# Editing a minibinder against 1,4-dihydroxy-2-naphthoyl-CoA hydrolase

The target is 1,4-dihydroxy-2-naphthoyl-CoA hydrolase from Pseudomonadota.

Target sequence: MATSAGETEAPQAEFQRARMIRFSDCDPAGIVFYPQYFVMLNGLVEDWVSEGLGIGYHALISERRIGLPTVRLEADFRAVSRMGDRVTLGLAVERLGSRSMTLVLRCFDPASGELRMQVKQVLVTTSLESHRAVEIPQDLRTAILRGAPSPA

Starting minibinder: MKLIIEAENASPDYIVEALEAVDDFRRGRRRTRSGGEDIQAYEDDDDTYTVRFFDPPDPITIRIRDER

In silico complex, binder last:
Amino acid sequence: MATSAGETEAPQAEFQRARMIRFSDCDPAGIVFYPQYFVMLNGLVEDWVSEGLGIGYHALISERRIGLPTVRLEADFRAVSRMGDRVTLGLAVERLGSRSMTLVLRCFDPASGELRMQVKQVLVTTSLESHRAVEIPQDLRTAILRGAPSPA
Amino acid sequence: MKLIIEAENASPDYIVEALEAVDDFRRGRRRTRSGGEDIQAYEDDDDTYTVRFFDPPDPITIRIRDER
Repeated sequence: MATSAGETEAPQAEFQRARMIRFSDCDPAGIVFYPQYFVMLNGLVEDWVSEGLGIGYHALISERRIGLPTVRLEADFRAVSRMGDRVTLGLAVERLGSRSMTLVLRCFDPASGELRMQVKQVLVTTSLESHRAVEIPQDLRTAILRGAPSPA
Repeated sequence: MKLIIEAENASPDYIVEALEAVDDFRRGRRRTRSGGEDIQAYEDDDDTYTVRFFDPPDPITIRIRDER
């Protein structure tokens, strides 16, 4: 079997952002309140579309009227994160369909490699005017297939 | 803890709100979104919850299974 594992997986480069865990992310014991991970990861997706793909998340929503709603999400919480922790949020594309994509998102300690939580999320490209699924726009598809914000 | 979430067409903020609503439901609290609209959360069976939002033109339903 060929060494084509890369063809079924997104490019090896994971889109990443460093983040410090804030007081506002945590419960009174200083441990991240788990829904706050999704606030962090929502921001990561927006940063990915805007900075990683060069498309502009605001333009996608407001001008092109294409949303990326979630239809399914599986989250696995492995270890706590505490106020003041420096973590890395990572995003990789696992699967790219005609009108949907599967993302693997994670939060981990870059110093130790410890996984704090991981999410597999299915997004569907959806017209915000008709509210129906649409084909992934070609520019978005092309940007995703190039992987990291590498040159054309 | 492992969560499985299914939605028909949920924008990102609804996922966060749904998770918070389940947490409030477990603590005996009712949650509403900004603007006062009710968020209904109820347990379908052990560790499976349905959360409904009525502030969009069509109600949004999110199902959450807490497997641990």

Every structure and change in binding described here comes from a model's prediction for that variant, and none has been measured.

## Step 1: K2L, L3F, A7L, D23E

With K2L, L3F, A7L and D23E, predicted binding is much weaker. The binder's first strand slips along the target: its position 3 moves its backbone hydrogen bond from target Ala75 to Phe77, and its position 7 moves from target Val71 to Leu73. Binder Leu2 reaches target Arg78 and binder Glu23 bonds to target Tyr34, but binder Met1 loses its hold. The shifted pairing probably fits less well, and the starting design remains the baseline.

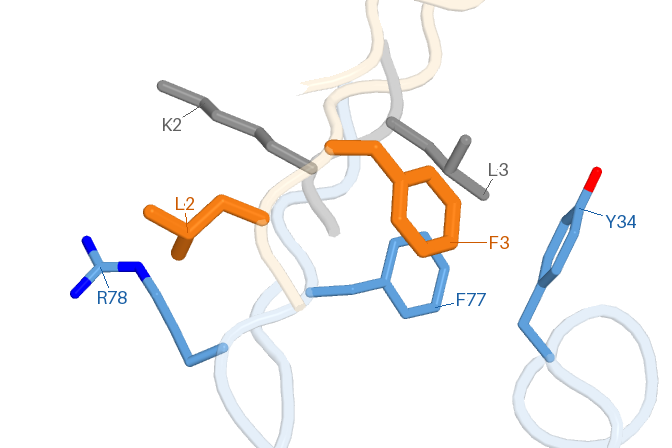
L3F and K2L near target Tyr34, Phe77 and Arg78, with the old binder laid onto the new pose (old side chains gray, new ones orange, target residues blue). The close-ups each come from a single predicted structure, whose polar contacts are dashed; the text follows the consensus of the predictions, so the two can differ.

## Step 2: M1Y, E8I

M1Y and E8I make predicted binding much weaker. At the strand's tip, binder Tyr1 keeps the backbone bond to target Phe77 but loses methionine's contact with target Tyr34, perhaps because a rigid ring adapts less easily. In the binder's loop, Ile8 only grazes target Thr70, adding a greasy side chain with little to cover it.

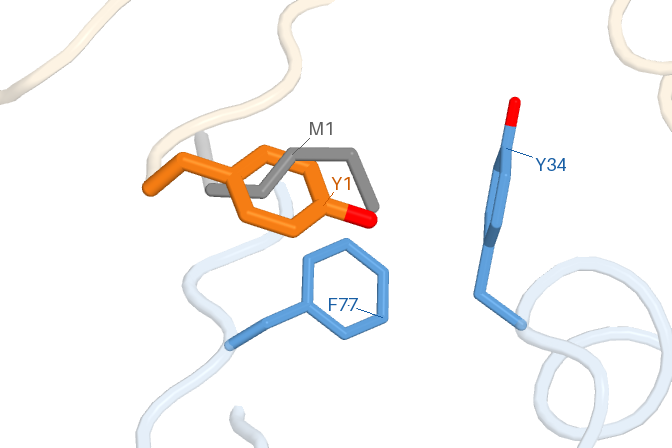
M1Y beside target Tyr34 and Phe77.

## Step 3: A10V, I15F

The pair A10V and I15F gives much weaker predicted binding. On the binder's first helix, Phe15 reaches target Thr70 and Leu73, where isoleucine had no steady contact. However, binder Val10 loses alanine's backbone bond to target Thr70, and binder Val16 leaves target Phe38 and Val39. The added bulk may keep the loop and helix from settling.

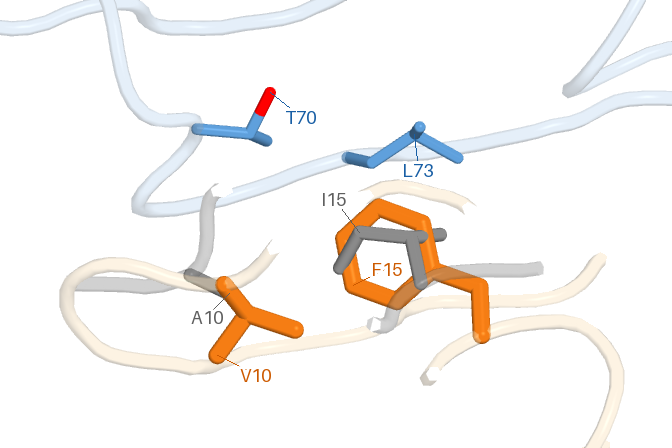
I15F and A10V with target Thr70 and Leu73.

## Step 4: L3V, A10L, E20R, D23P

Combining L3V, A10L, E20R and D23P leaves predicted binding much weaker. Binder Leu10 preserves the loop's backbone bond, but the other edits shed contacts: the shorter Val3 loses target Tyr34, Arg20 loses target Pro35, and Pro23 loses target Phe33. Uncovering this nonpolar patch is a plausible cost, and proline may also disturb the helix.

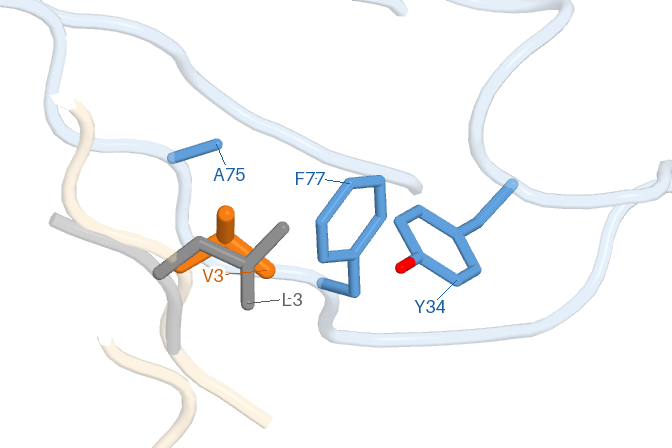
L3V among target Tyr34, Ala75 and Phe77.

## Step 5: P12M, D66V

With P12M and D66V, predicted binding is stronger. At the start of the binder's helix, Met12 gives up a backbone hydrogen bond to target Asn42 but still touches that residue and now reaches target Phe38. Binder Leu3 also gains contact with this ring, and binder Lys2 meets target Asp76.

Methionine's long, flexible side chain suits an aromatic neighbor, and binder position 66 makes no steady target contact before or after. P12M is therefore the likelier cause, though it is not tested alone. Both edits enter the baseline.

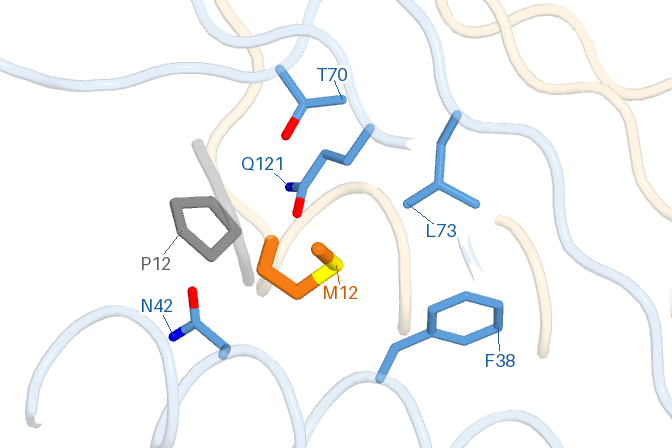
P12M with target Phe38, Asn42, Thr70, Leu73 and Gln121.

## Step 6: K2R, I5V, E17R, L19I

K2R, I5V, E17R and L19I together yield stronger predicted binding. Where lysine simply rested against target Asp76, binder Arg2 forms salt bridges with target Glu74 and Asp76. Its broad, positively charged tip is well suited to neighboring acids.

The binder's Val5 and Ile19 keep their predecessors' contacts, and its Arg17 has no steady target partner. Elsewhere, binder Met12 gains target Leu73 and binder Asp23 hydrogen-bonds to target Tyr34. Charge pairing and a closer helix fit may both contribute, and all four edits are carried forward.

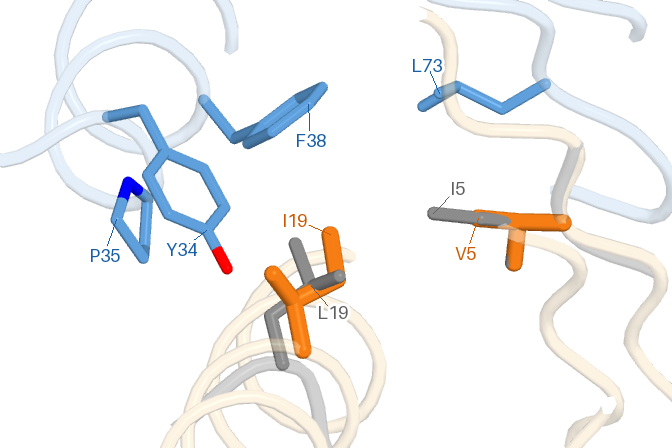
L19I and I5V against target Tyr34, Pro35, Phe38 and Leu73.

## Step 7: E20K, I39A

After E20K and I39A, predicted binding is essentially unchanged. Binder Lys20 stays against target Pro35, adds contact with target Phe33 and hydrogen-bonds to target Gln36, while binder position 39 remains outside the interface. The extra contacts bring no net gain, so the baseline from step 6 stands.

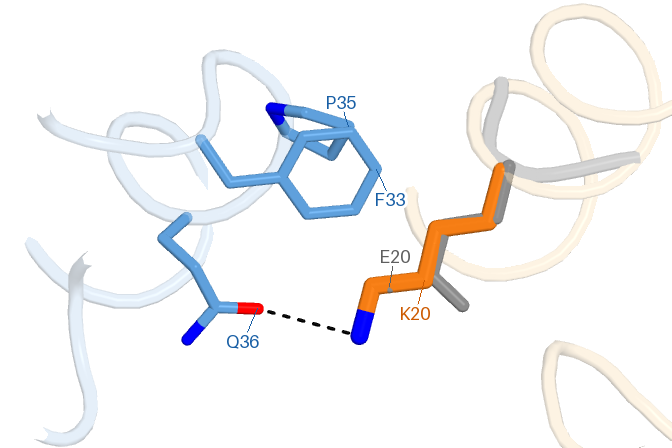
E20K near target Phe33, Pro35 and Gln36.

## Step 8: A7K, A10D

Predicted binding with A7K and A10D is much weaker. Binder Lys7 retains the backbone bond to target Val71, but binder Asp10 loses the one to target Thr70. Larger, charged side chains may be hard to accommodate where the binder turns from strand to helix.

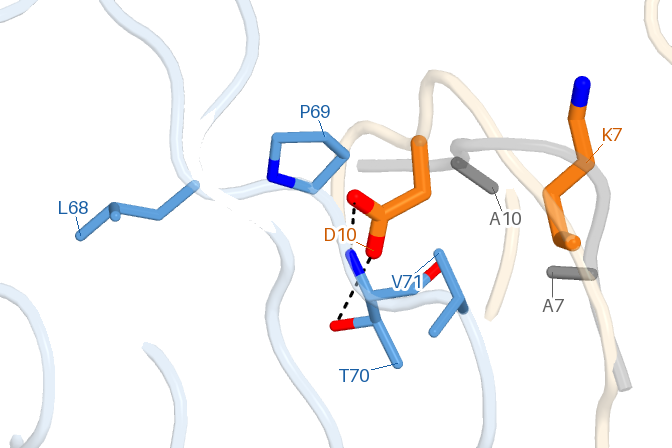
A7K and A10D along target Leu68, Pro69, Thr70 and Val71.

## Step 9: R2L, V5M, E6P, I19Y

R2L, V5M, E6P and I19Y make predicted binding much weaker, and the model cannot place the binder reliably. The edits remove the charges that paired binder Arg2 with target Glu74 and Asp76, and binder Glu6 with target Arg72. Proline could also distort the strand, while the binder's larger Met5 and Tyr19 could crowd the interface.

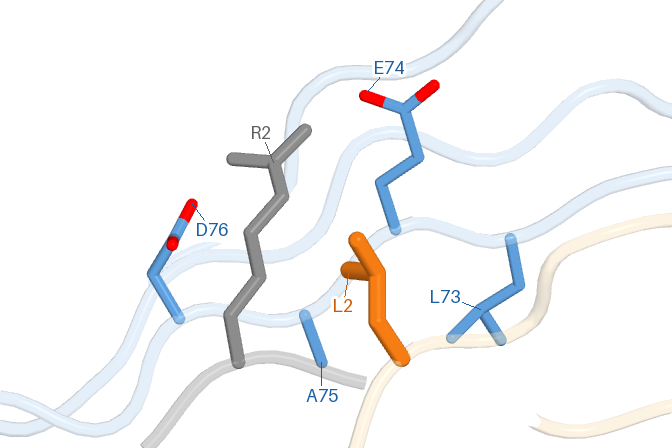
R2L near target Glu74 and Asp76, with the variant laid onto the earlier design's pose.

## Step 10: I15V, D23E

I15V and D23E result in weaker predicted binding. Binder Glu23 reproduces aspartate's contacts with target Phe33 and Tyr34. Binder Val15, however, only brushes target Thr70, which isoleucine contacts in the baseline, and binder Met12 loses target Phe38 and Leu73. A looser fit at the start of the helix seems the likelier explanation.

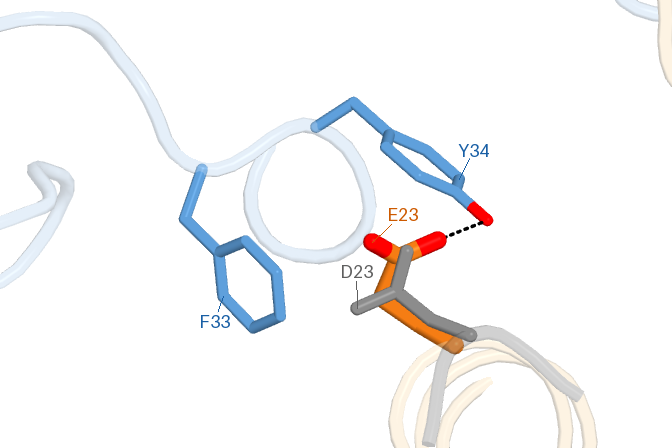
D23E beside target Phe33 and Tyr34.

## Step 11: R2L, I4V, A7V, A10I

With R2L, I4V, A7V and A10I, predicted binding is far weaker, and the binder's placement is uncertain. Leucine cannot replace binder Arg2's salt bridges, and I4V shortens a side chain that lay against target Glu74. Branched residues at binder positions 7 and 10 may also obstruct the backbone's approach to target Val71 and Thr70.

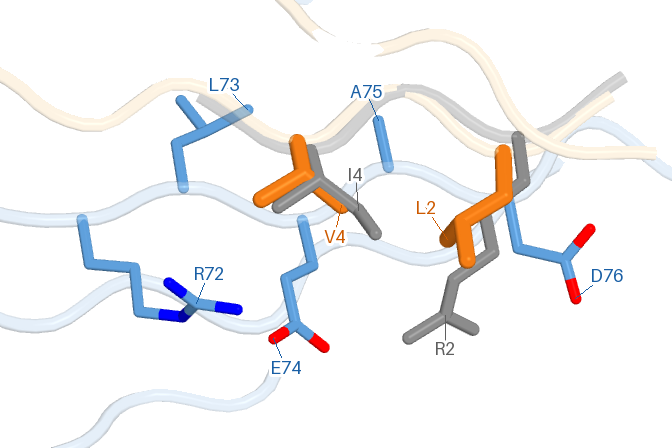
R2L and I4V along target Arg72 through Asp76.

## Step 12: M1Y, A7W, N9F, D23F

The aromatic edits M1Y, A7W, N9F and D23F give much weaker predicted binding, with no dependable bound structure. In the baseline, binder Ala7 and Asn9 sit by target Val71 and Pro69, where large rings may not fit. Phenylalanine also lacks the polar side chain of binder Asp23, which hydrogen-bonds to target Tyr34.

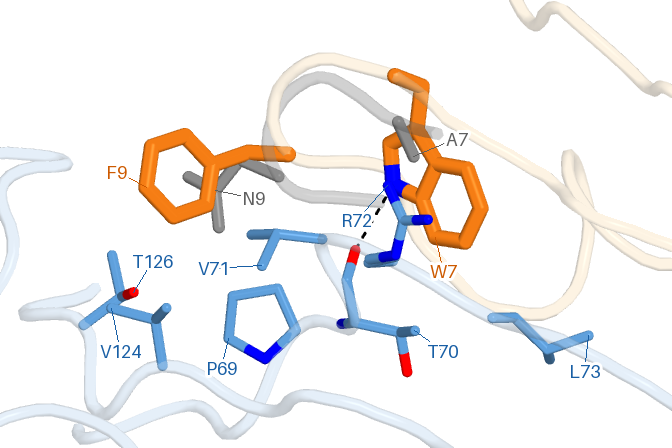
N9F and A7W near target Pro69 through Leu73, Val124 and Thr126.

## Step 13: M1F, R2Q, I4E, A10P

M1F, R2Q, I4E and A10P leave predicted binding far weaker. Binder Phe1 keeps methionine's contacts, but the neutral Gln2 loses arginine's salt bridges. Binder Glu4 pairs with target Arg72 at the price of sitting near the like-charged target Glu74. Binder Pro10, which has no amide hydrogen, loses the backbone bond to target Thr70. Several costs probably add up.

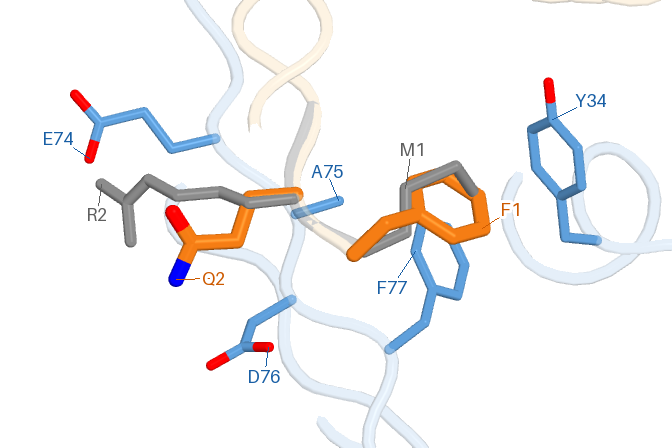
M1F and R2Q with target Tyr34, Glu74, Asp76 and Phe77.

## Step 14: A7K, A10L

Under A7K and A10L, predicted binding is much weaker, and the model finds no convincing arrangement. Each edit kept its backbone bond in an earlier variant (steps 8 and 4), though both variants fared poorly. The pattern suggests that small side chains matter here beyond preserving those bonds.

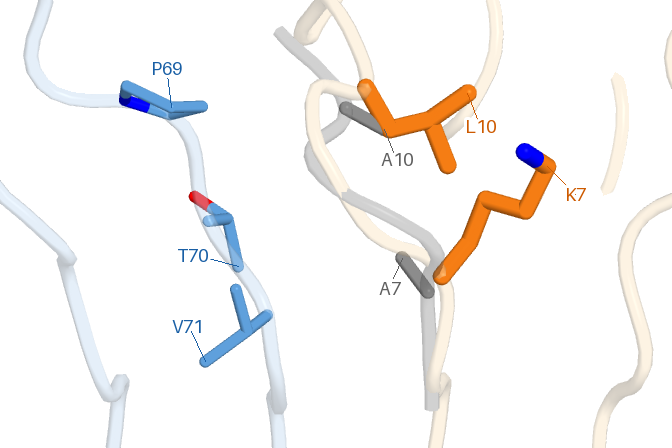
A10L and A7K by target Pro69, Thr70 and Val71.

## Step 15: L3G, V5E, N9H, V16I

Introducing L3G, V5E, N9H and V16I makes predicted binding much weaker. The new contacts cannot be trusted, but the old ones suggest why. Glycine removes the binder side chain that lay against target Tyr34, Phe38 and Phe77, and binder Glu5 puts a charge where valine met target Leu73. The effects of N9H and V16I cannot be separated out.

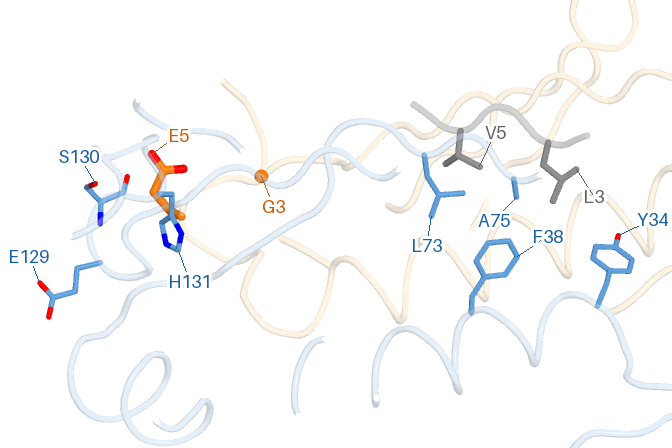
V5E and L3G near target Tyr34, Phe38, Leu73 and Ala75, with the variant laid onto the earlier design's pose.

## Step 16: M1I, L3R, I4F, A7I

For M1I, L3R, I4F and A7I, predicted binding is far weaker, and the binder has no reliable position. Arginine in place of binder Leu3 would bring a charge into the target's aromatic cluster, likely a costly burial. The other edits reshape the same strand and may share responsibility.

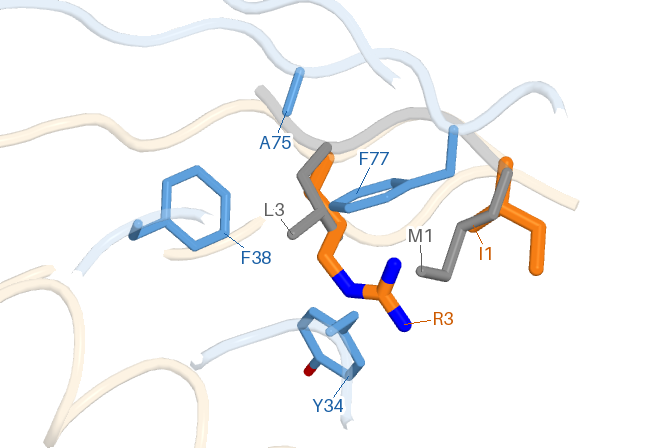
L3R and M1I among target Tyr34, Phe38, Ala75 and Phe77.

## Step 17: L3F, E20Q

L3F and E20Q produce weaker predicted binding. Binder Gln20 stays against target Pro35, as glutamate did. Binder Phe3 keeps its backbone bond to target Ala75 but loses target Phe38, and binder Met1 no longer nestles against target Phe77. Leucine's shape appears to suit this cluster better than a flat ring.

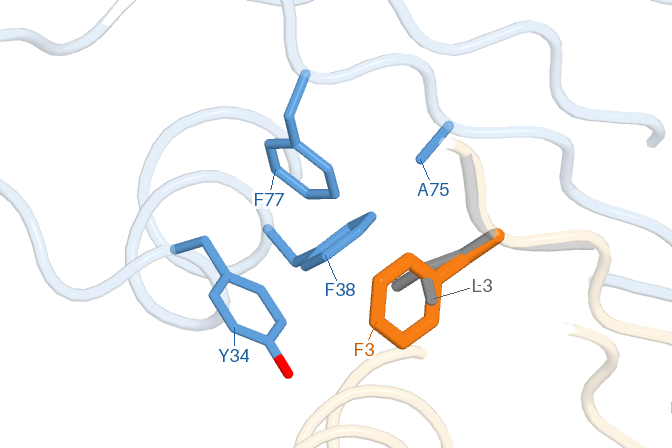
L3F with target Tyr34, Phe38, Ala75 and Phe77.

## Step 18: V5Y, D23M

With V5Y and D23M, predicted binding becomes much weaker. Binder Tyr5 holds valine's contacts with target Leu73, but its bulk may displace neighbors: the binder's Met12, Leu3 and Arg2 lose their links to target Leu73, Tyr34 and Glu74, respectively. Binder Met23 also gives up target Phe33 and the hydrogen bond to target Tyr34.

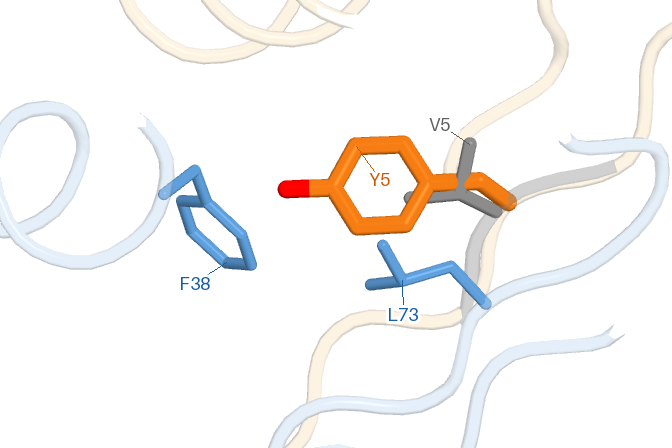
V5Y beside target Phe38 and Leu73.

## Step 19: E6N, I19R

E6N and I19R lead to much weaker predicted binding. Binder Asn6 trades the salt bridge with target Arg72 for a hydrogen bond. Binder Arg19 bonds to target Tyr34 but abandons isoleucine's contacts with target Pro35 and Phe38, and the binder's Leu3, Glu20 and Asp23 lose contacts nearby. A charged side chain seems poorly matched to this nonpolar patch.

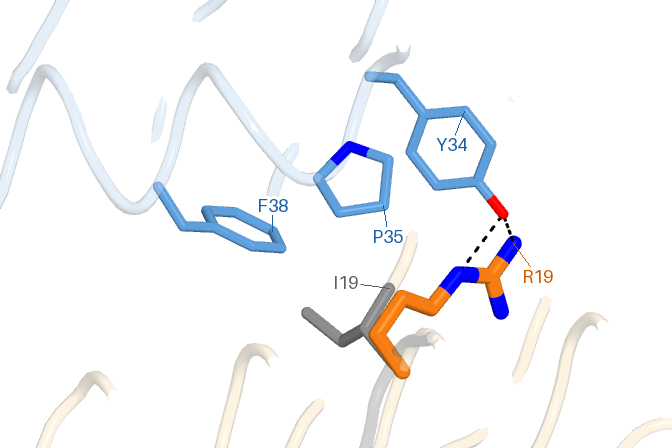
I19R near target Tyr34, Pro35 and Phe38.

## What this target wants from a binder

The best design is the baseline from step 6, carrying K2R, I5V, P12M, E17R, L19I and D66V. Its predicted binding is stronger than the starting design's, and its interface is modelled with confidence.

Final sequence: MRLIVEAENASMDYIVRAIEAVDDFRRGRRRTRSGGEDIQAYEDDDDTYTVRFFDPPDPITIRIRVER

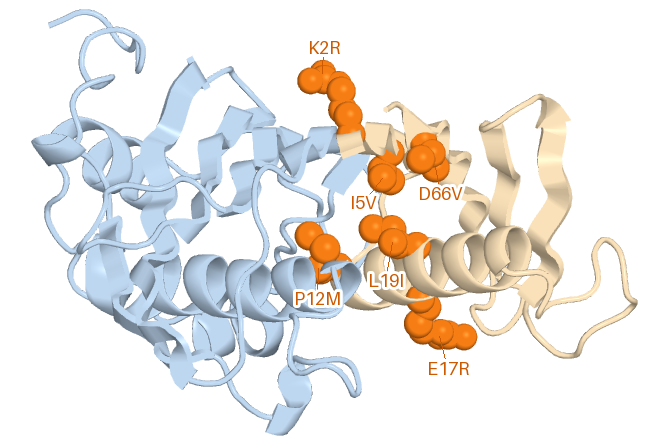
The final complex, with the target pale blue, the binder pale orange and side chains that differ from the start as orange spheres.

The predictions favor a binder that pairs with the target's strand, with backbone bonds from binder positions 1, 3, 5, 7 and 10 to target Phe77, Ala75, Leu73, Val71 and Thr70. Complementary charges line this pairing: binder Arg2 faces target Glu74 and Asp76, and binder Glu6 faces target Arg72.

They also favor nonpolar, nonaromatic side chains over the target's Tyr34, Pro35, Phe38, Leu73 and Phe77, supplied by the binder's Met1, Leu3, Val5, Met12, Val16 and Ile19. At the edges, binder Ile15 meets target Thr70, binder Asp23 hydrogen-bonds to target Tyr34, and binder position 20 appears to accept either charge.

Because the edits come in groups, preferences at single positions remain inferences. Still, the predictions argue against enlarging the binder's Ala7 or Ala10, putting rings at its positions 1, 3 or 5, placing charges at 3, 5 or 19, or removing the charges at 2 and 6.